The target is the HipA N-terminal subdomain 1 domain-containing protein from Acinetobacter.

Target sequence: MSEQKYHWYLIGYTFNDKSNNGNTRNFSIQLPLETFLPPVSKSKLNELSIIGAEWIQKNDPATQPENLFAISICYLGEMTQSQFNA

Starting nanobody, numbered sequentially along its chain: EVQLLESGGGEVQPGGSLRLSCAASGFTLSKYSMSWYRQAPGKQREWVSTITSRGLLMYAESVKGRFTISRDNAKNTLYLQMSSLRAEDTAVYYCAKFVPFYSSGIATLYKYWGQGTLVTVKP

Predicted starting complex, target first:
Amino acid sequence: MSEQKYHWYLIGYTFNDKSNNGNTRNFSIQLPLETFLPPVSKSKLNELSIIGAEWIQKNDPATQPENLFAISICYLGEMTQSQFNA
Amino acid sequence: EVQLLESGGGEVQPGGSLRLSCAASGFTLSKYSMSWYRQAPGKQREWVSTITSRGLLMYAESVKGRFTISRDNAKNTLYLQMSSLRAEDTAVYYCAKFVPFYSSGIATLYKYWGQGTLVTVKP
């Protein structure tokens, strides 16, 4: 259990929040994947944007995002959840 | 047992309109991100539009302002209303269930899709 490693990413997102006058907001997520993400095609970027949209709606349900998309992908390395949380 | 059945494709003139439907069975459509993809002959399948589980609408730049994604939860059906159609929109359109599955801190990207429906925009 504690030996399962993942490829960890910090993915940055931007959007305009209709619930806040259309102001630009940014957030990031810590995303563990079982597989190495690259190469990252446009199709994969769109799918990462869907992940960000679902995440922000769950974690800040008052938001009304527009133009939400992934703006950065940072590879953090391969490690276990325990290692990531240390 | 996830099943997605697309319909509503056909031939239209440039500038015309068409509404595609995707009947879902084996799951509750509104609990997931649902997407439309399309594939023109000889091209890779490309993303068109998504409605998230909470109802956020997302569109590829090439279709913004012309296509509208929606769903009818009572009919468990996803829709794509297409307008101002162009020759470049000719493709087989696929409905897809997009599952950003989070289990034990893991996000897994699963897609399930149907057989597609052909849209032909005549010159």

Every structure and binding outcome described here is a computational prediction, not a measurement.

Consider R54T/L56H, both in the binder's CDR2. Does this pair raise, lower or preserve predicted binding?

Result: It lowers predicted binding, so the starting design remains the running best. T54 keeps the arginine's contact with target Q57 and adds a hydrogen bond to it, while H56 touches target Q57 as well as P65. Binder Y110 also gains a hydrogen bond to target E34. However, binder T52 loses its own bond to Q57, and the new contacts may be a poor exchange for that arrangement.

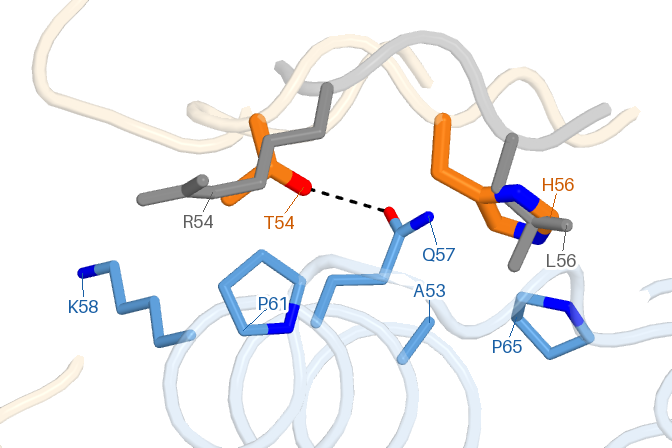
R54T/L56H near target Q57 and P65, with old side chains in gray, new ones in orange and target residues in blue. Throughout, dashed lines are the polar contacts of just the one model drawn; the text counts only contacts that most of the models share.

How would you categorise T52Y/R54D/A107L: predicted to enhance affinity, reduce it or leave it alone?

Result: Strongly affinity-reducing in the prediction. In the running best, binder T52 hydrogen-bonds to target Q57, binder R54 rests against the same glutamine, and A107 in CDR3 has no steady partner. The new design cannot be placed on the target with confidence. A bulky ring and a reversed charge could both disturb the fit around Q57, but there are no reliable contacts to confirm this.

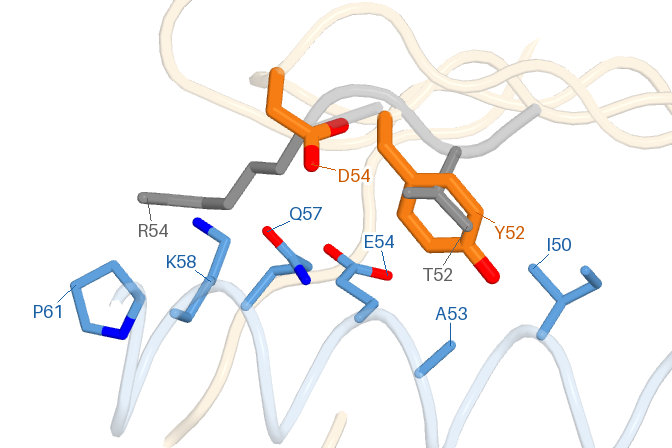
T52Y/R54D with nearby target residues, including E54, Q57 and K58.

Does S35G/F98Y, spanning CDR1 and CDR3, raise predicted binding?

Result: It doesn't; predicted binding falls. Before the change, binder F98 lies against target I50, which binder S35 only grazes. Afterwards the binder's position is uncertain. Glycine loosens a backbone and tyrosine adds a hydroxyl that is costly to bury, so either mutation might be responsible.

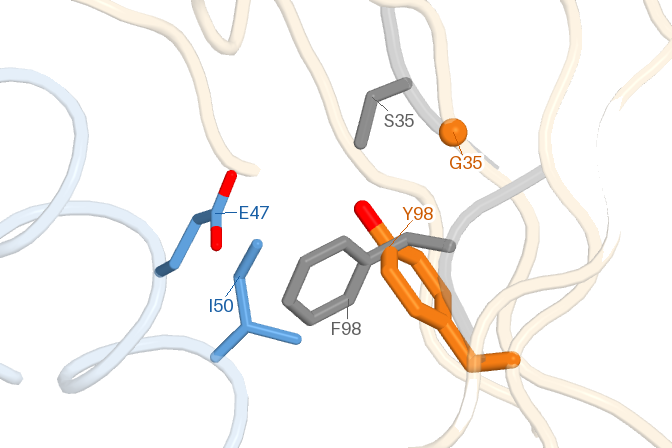
S35G/F98Y beside target E47 and I50.

R54L/P100F/K111Y: keep or toss, going by predicted binding?

Result: Toss; computed binding worsens. L54 still touches target Q57. In CDR3, F100 trades the proline's contact with target E54 for L31 and I51, and Y111 reaches target E47, where the lysine has no steady contact. Binder L109 picks up target L33, but framework Y37 loses its hydrogen bond to target E47. The extra packing may not repay that loss or the removal of the arginine.

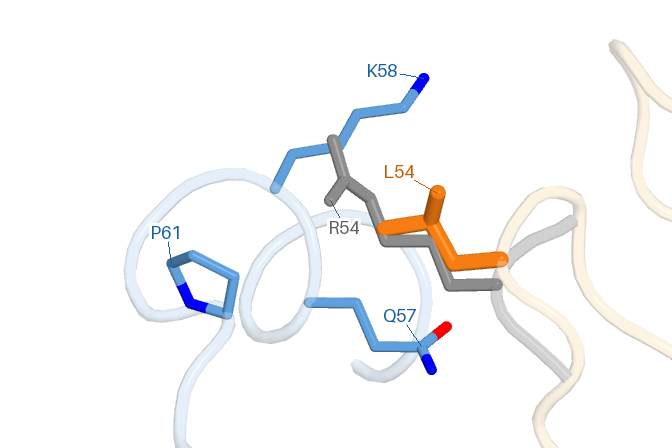
R54L beside target Q57, K58 and P61.

In your view, is S53K/L56F/L109F expected to make the binder stick better?

Result: No, it makes predicted binding worse. In the running best, binder S53 hydrogen-bonds to target E54 through both backbone and side chain, while binder L56 and L109 cover target P65 and I51 respectively. No dependable arrangement emerges for the new design. Lysine complements a glutamate's charge, but it probably cannot copy the short-range geometry of a serine hydroxyl. The two larger rings may also contribute.

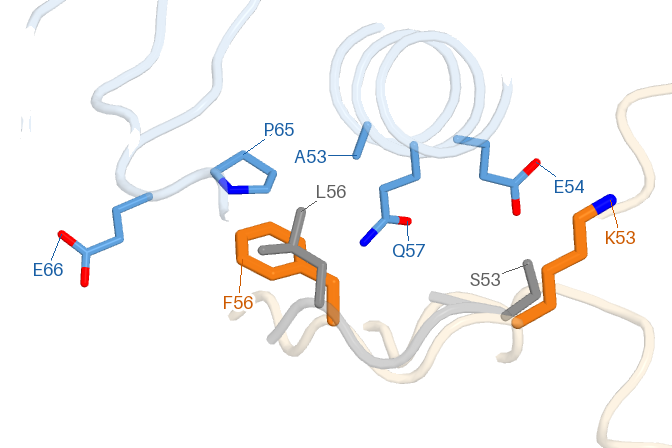
S53K/L56F with target residues including E54, Q57 and P65.

Is modelled binding preserved, improved or reduced following S35V/F98Y?

Result: Reduced, in the model. Binder V35 skims target I50 just as the serine does, and Y98 sits against I50 just as the phenylalanine does, so the contacts do not explain the drop. Both designs containing F98Y fare worse, which casts suspicion on the hydroxyl, but both also alter position 35.

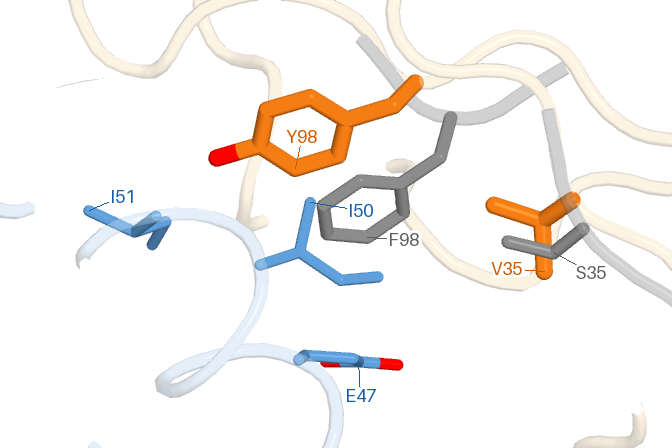
S35V/F98Y beside target E47, I50 and I51.

Consider F98W/F101I/I106V, all in CDR3. Does this set raise, lower or preserve predicted binding?

Result: It raises predicted binding, and this design becomes the running best. W98 keeps the contact with target I50 and extends to E47. Binder positions 101 and 106, previously without steady partners, now meet the target: I101 at I51 and V106 at Y6. A broader nonpolar contact surface is a plausible reason, though no single mutation can take the credit. All three are carried forward.

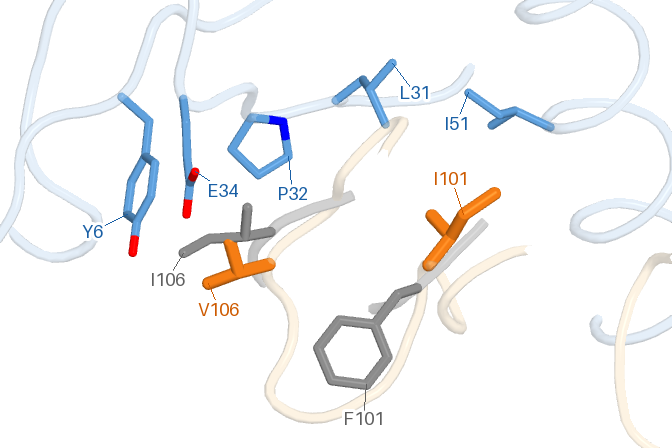
F101I/I106V among target residues including Y6, P32 and I51.

Is R54Q/L56V predicted to be affinity-enhancing, affinity-reducing or affinity-neutral?

Result: Affinity-reducing, by a large computed margin. In the running best, binder R54 and L56 both lean on target Q57, and L56 also reaches target P65. With the mutations, the prediction no longer settles on a trustworthy complex. Both replacements are shorter and one removes a charge, so CDR2 may lose the reach it needs here.

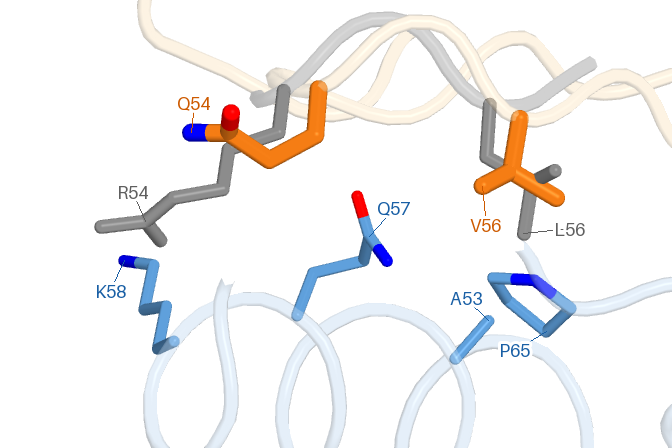
R54Q/L56V near target A53, Q57, K58 and P65.

Would you say that R54G/Y102F raises predicted binding?

Result: It doesn't; it lowers predicted binding sharply. In CDR3, F102 retains the tyrosine's contact with target W55 and adds I51. G54, with no side chain, hardly reaches target Q57. Lost packing and a more flexible CDR2 are a likely cost, although the two mutations are not tested separately.

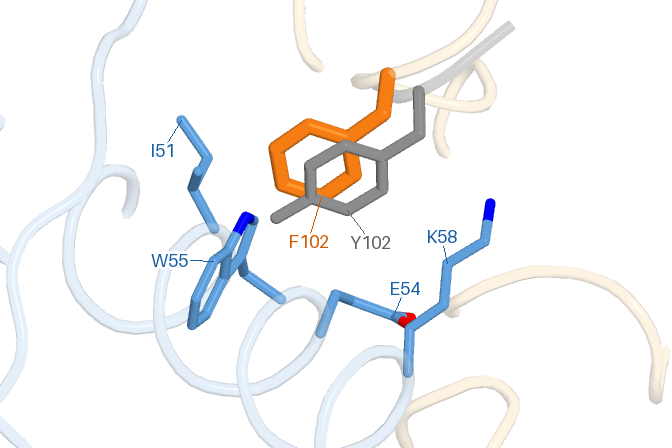
Y102F beside target I51, E54, W55 and K58.

S53Q/Y102A/G105H: keep or toss, as far as modelled binding goes?

Result: Toss; modelled binding worsens. Q53 gives up the serine's hydrogen bonds to target E54 and only brushes it, and A102 loses the ring's contact with target W55. H105 meets target Q81 more fully than the glycine does, apparently without making up the difference. Glutamine can donate hydrogen bonds, but it seems too long for this spot.

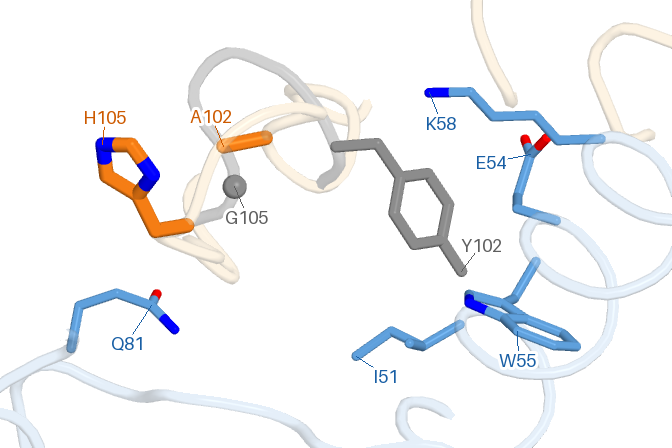
Y102A/G105H with target residues including E54, W55 and Q81.

Would you expect S33Y/G105L/L109R to make the binder hold the target more tightly?

Result: No, predicted binding is far worse, and the new contacts cannot be read with confidence. In the running best, S33 in CDR1 hydrogen-bonds to target E54, binder G105 lightly touches target P32 and Q81, and binder L109 lies on target I51. Enlarging two small residues could crowd the interface, and arginine would bring a charge to a nonpolar contact.

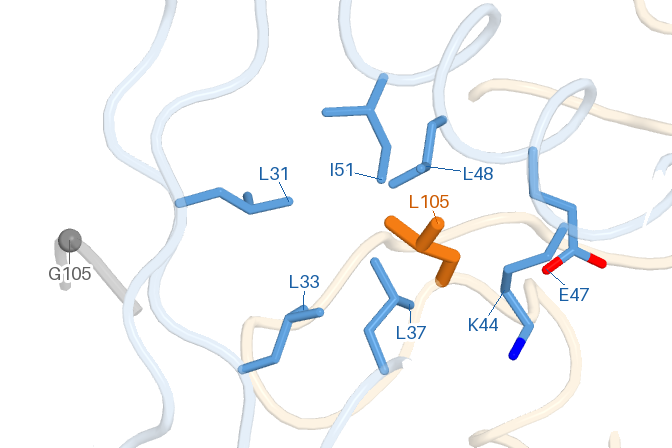
G105L, with the variant laid onto the earlier design's pose and target residues including L31, L33 and I51.

Following M58Q/K111R, is predicted binding preserved, improved or reduced?

Result: Greatly reduced in the prediction, with the binder sitting differently on the target. M58 in CDR2 spans target S49, I50 and A53, whereas Q58 contacts N46 and I50. Binder K111 forms a salt bridge with target E47 in the running best, and R111 bridges to both E47 and E34. The added charge pair does not rescue the design, perhaps because a polar amide is a poor substitute for methionine on this helix face.

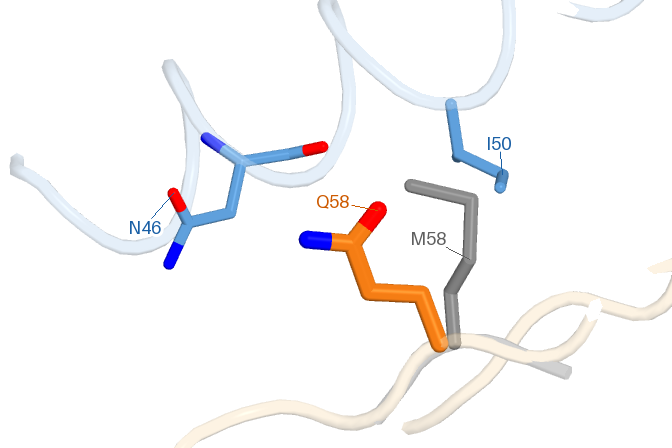
M58Q near target N46 and I50, with the old binder laid onto the new pose.

Consider S53T/Y102L. Does it raise, lower or preserve computed binding?

Result: It raises computed binding, and both mutations pass into the new running best. T53 keeps the backbone and side-chain hydrogen bonds to target E54 and now also presses against it. L102 has no steady contact, giving up the tyrosine's hold on target W55. Elsewhere, framework Y37 settles against target E47, framework W47 gains a backbone hydrogen bond to target S43, and binder P100 meets target I51. Threonine plausibly helps by adding a methyl while retaining the hydroxyl, but the gain belongs to the pair.

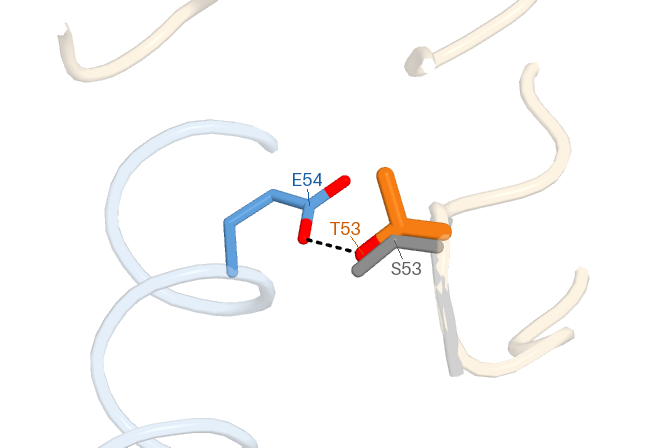
S53T beside target E54.

Where does W98R/L109F fall in the prediction: affinity-enhancing, affinity-reducing or affinity-neutral?

Result: Predicted to be affinity-reducing. Binder W98 covers target E47, I50 and I51, whereas R98 turns to E54 and forms a salt bridge. F109 exchanges the leucine's contact with target K44 for L33, L37, E47 and L48. Binder Y37 and T52 lose their packing against target E47 and E54 respectively, and binder W47 loses its bond to target S43. The new contacts seem not to replace a broad ring on the helix.

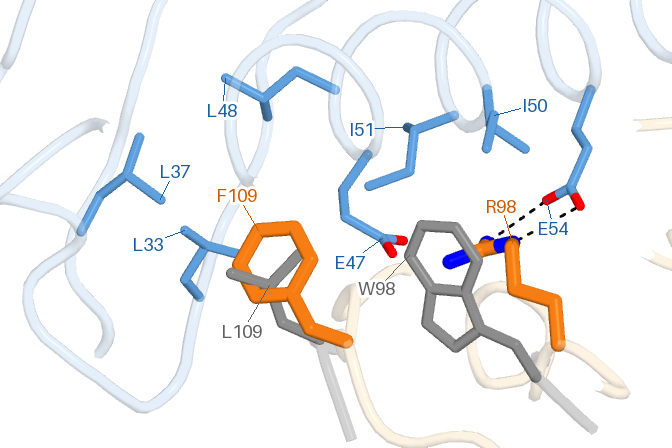
W98R/L109F among target residues including L33, E47, I50 and E54.

Does P100D/T108S, in CDR3, raise modelled binding?

Result: It doesn't; modelled binding is about flat, and the running best stays as it is. D100 loses the proline's contact with target I51, and S108, like the threonine, only grazes target L33. Binder W98 and I101 let go of target I51 and W55 respectively, but binder L109 takes up I51 and binder L102 takes up E54 and W55. Neighbours in the loop appear to compensate for one another.

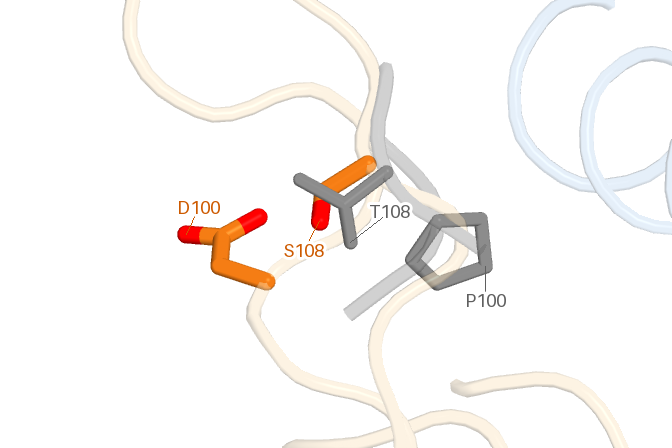
P100D/T108S, with the old binder laid onto the new pose and no target residue close enough to draw.

What is your view of T50M/T53R/P100M: is the binder predicted to stick better?

Result: No, predicted binding is much worse, and the binder shifts. M50 touches target I50 as the threonine does, and M100 reaches target E54 as well as I51. R53 replaces the threonine's hydrogen bonds to E54 with a salt bridge. CDR3 gains contacts with target Q30, W55 and K58, but binder L56 leaves target Q57 and P65, and binder M58 leaves target S49. The longer side chains may push CDR2 out of its seat.

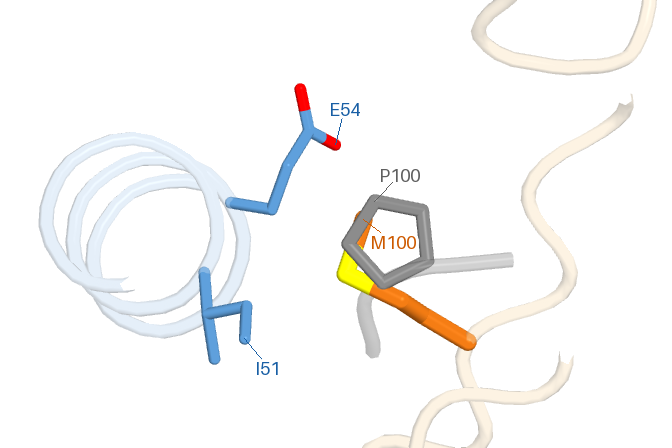
P100M near target I51 and E54, with the old binder laid onto the new pose.

Is computed binding preserved, improved or reduced following R54G/P100N/I101L?

Result: Computed binding is reduced. G54 scarcely touches target Q57, N100 loses target I51, and L101 keeps I51 but drops W55. Binder L102 gains target E54 and W55, while binder Y37, W47 and W98 lose contacts with target E47, S43 and I51 respectively. Since the P100D design loses the proline's contact at little predicted cost, the missing arginine or the altered shape at 101 is the likelier cause.

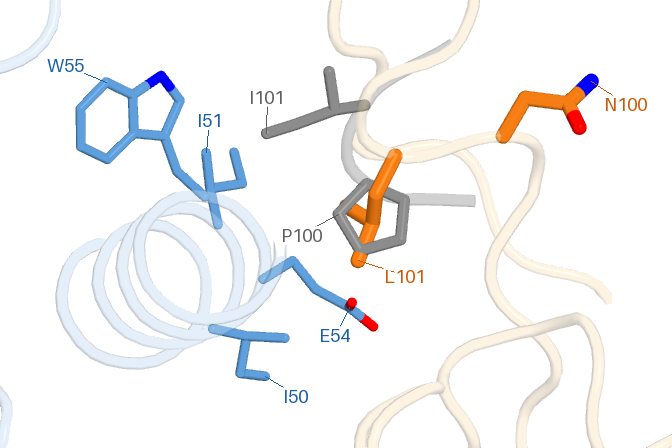
P100N/I101L beside target I50, I51, E54 and W55.

The best design overall carries S53T/F98W/F101I/Y102L/I106V. It is predicted to bind far better than the start, with a confidently modelled interface.

Final sequence: EVQLLESGGGEVQPGGSLRLSCAASGFTLSKYSMSWYRQAPGKQREWVSTITTRGLLMYAESVKGRFTISRDNAKNTLYLQMSSLRAEDTAVYYCAKWVPILSSGVATLYKYWGQGTLVTVKP

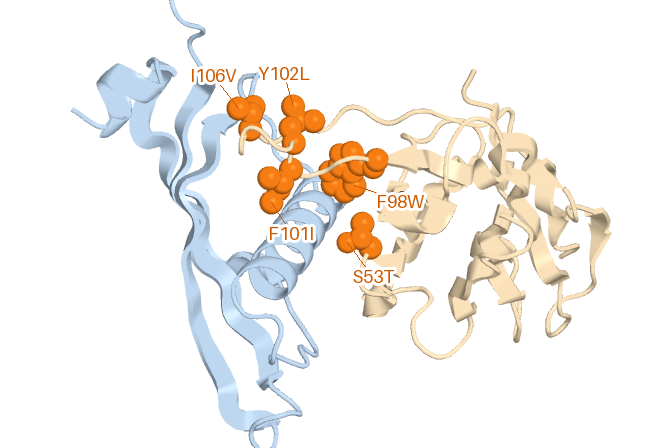
The whole final complex, with the target in pale blue, the binder in pale orange and side chains that differ from the start as orange spheres.

The predictions favor a binder that covers the target's helical face from S43 to Q57. Target E54 suits short hydroxyl donors, supplied by binder S33 and T53. The nonpolar patch around target I50 and I51 suits a broad ring at binder position 98, supported by T50, M58 and I101. At one end, binder Y37 and K111 hold target E47 through a hydrogen bond and a salt bridge, and binder W47 bonds to target S43. At the other, binder T52, R54 and L56 surround target Q57. Small nonpolar V106 and A107 extend CDR3 to target Y6, L31 and P32.

Because mutations always come in groups, the warnings are inferences. Every design that replaces binder R54 or L56 fares worse, as do those with a long side chain at 53, tyrosine or arginine at 98, or glutamine at 58. Binder positions 100 and 108 look more forgiving. Overall, the predictions favor adding nonpolar contact while keeping the close hydrogen bonds to target E54, and avoiding new salt bridges that come at the expense of that fit.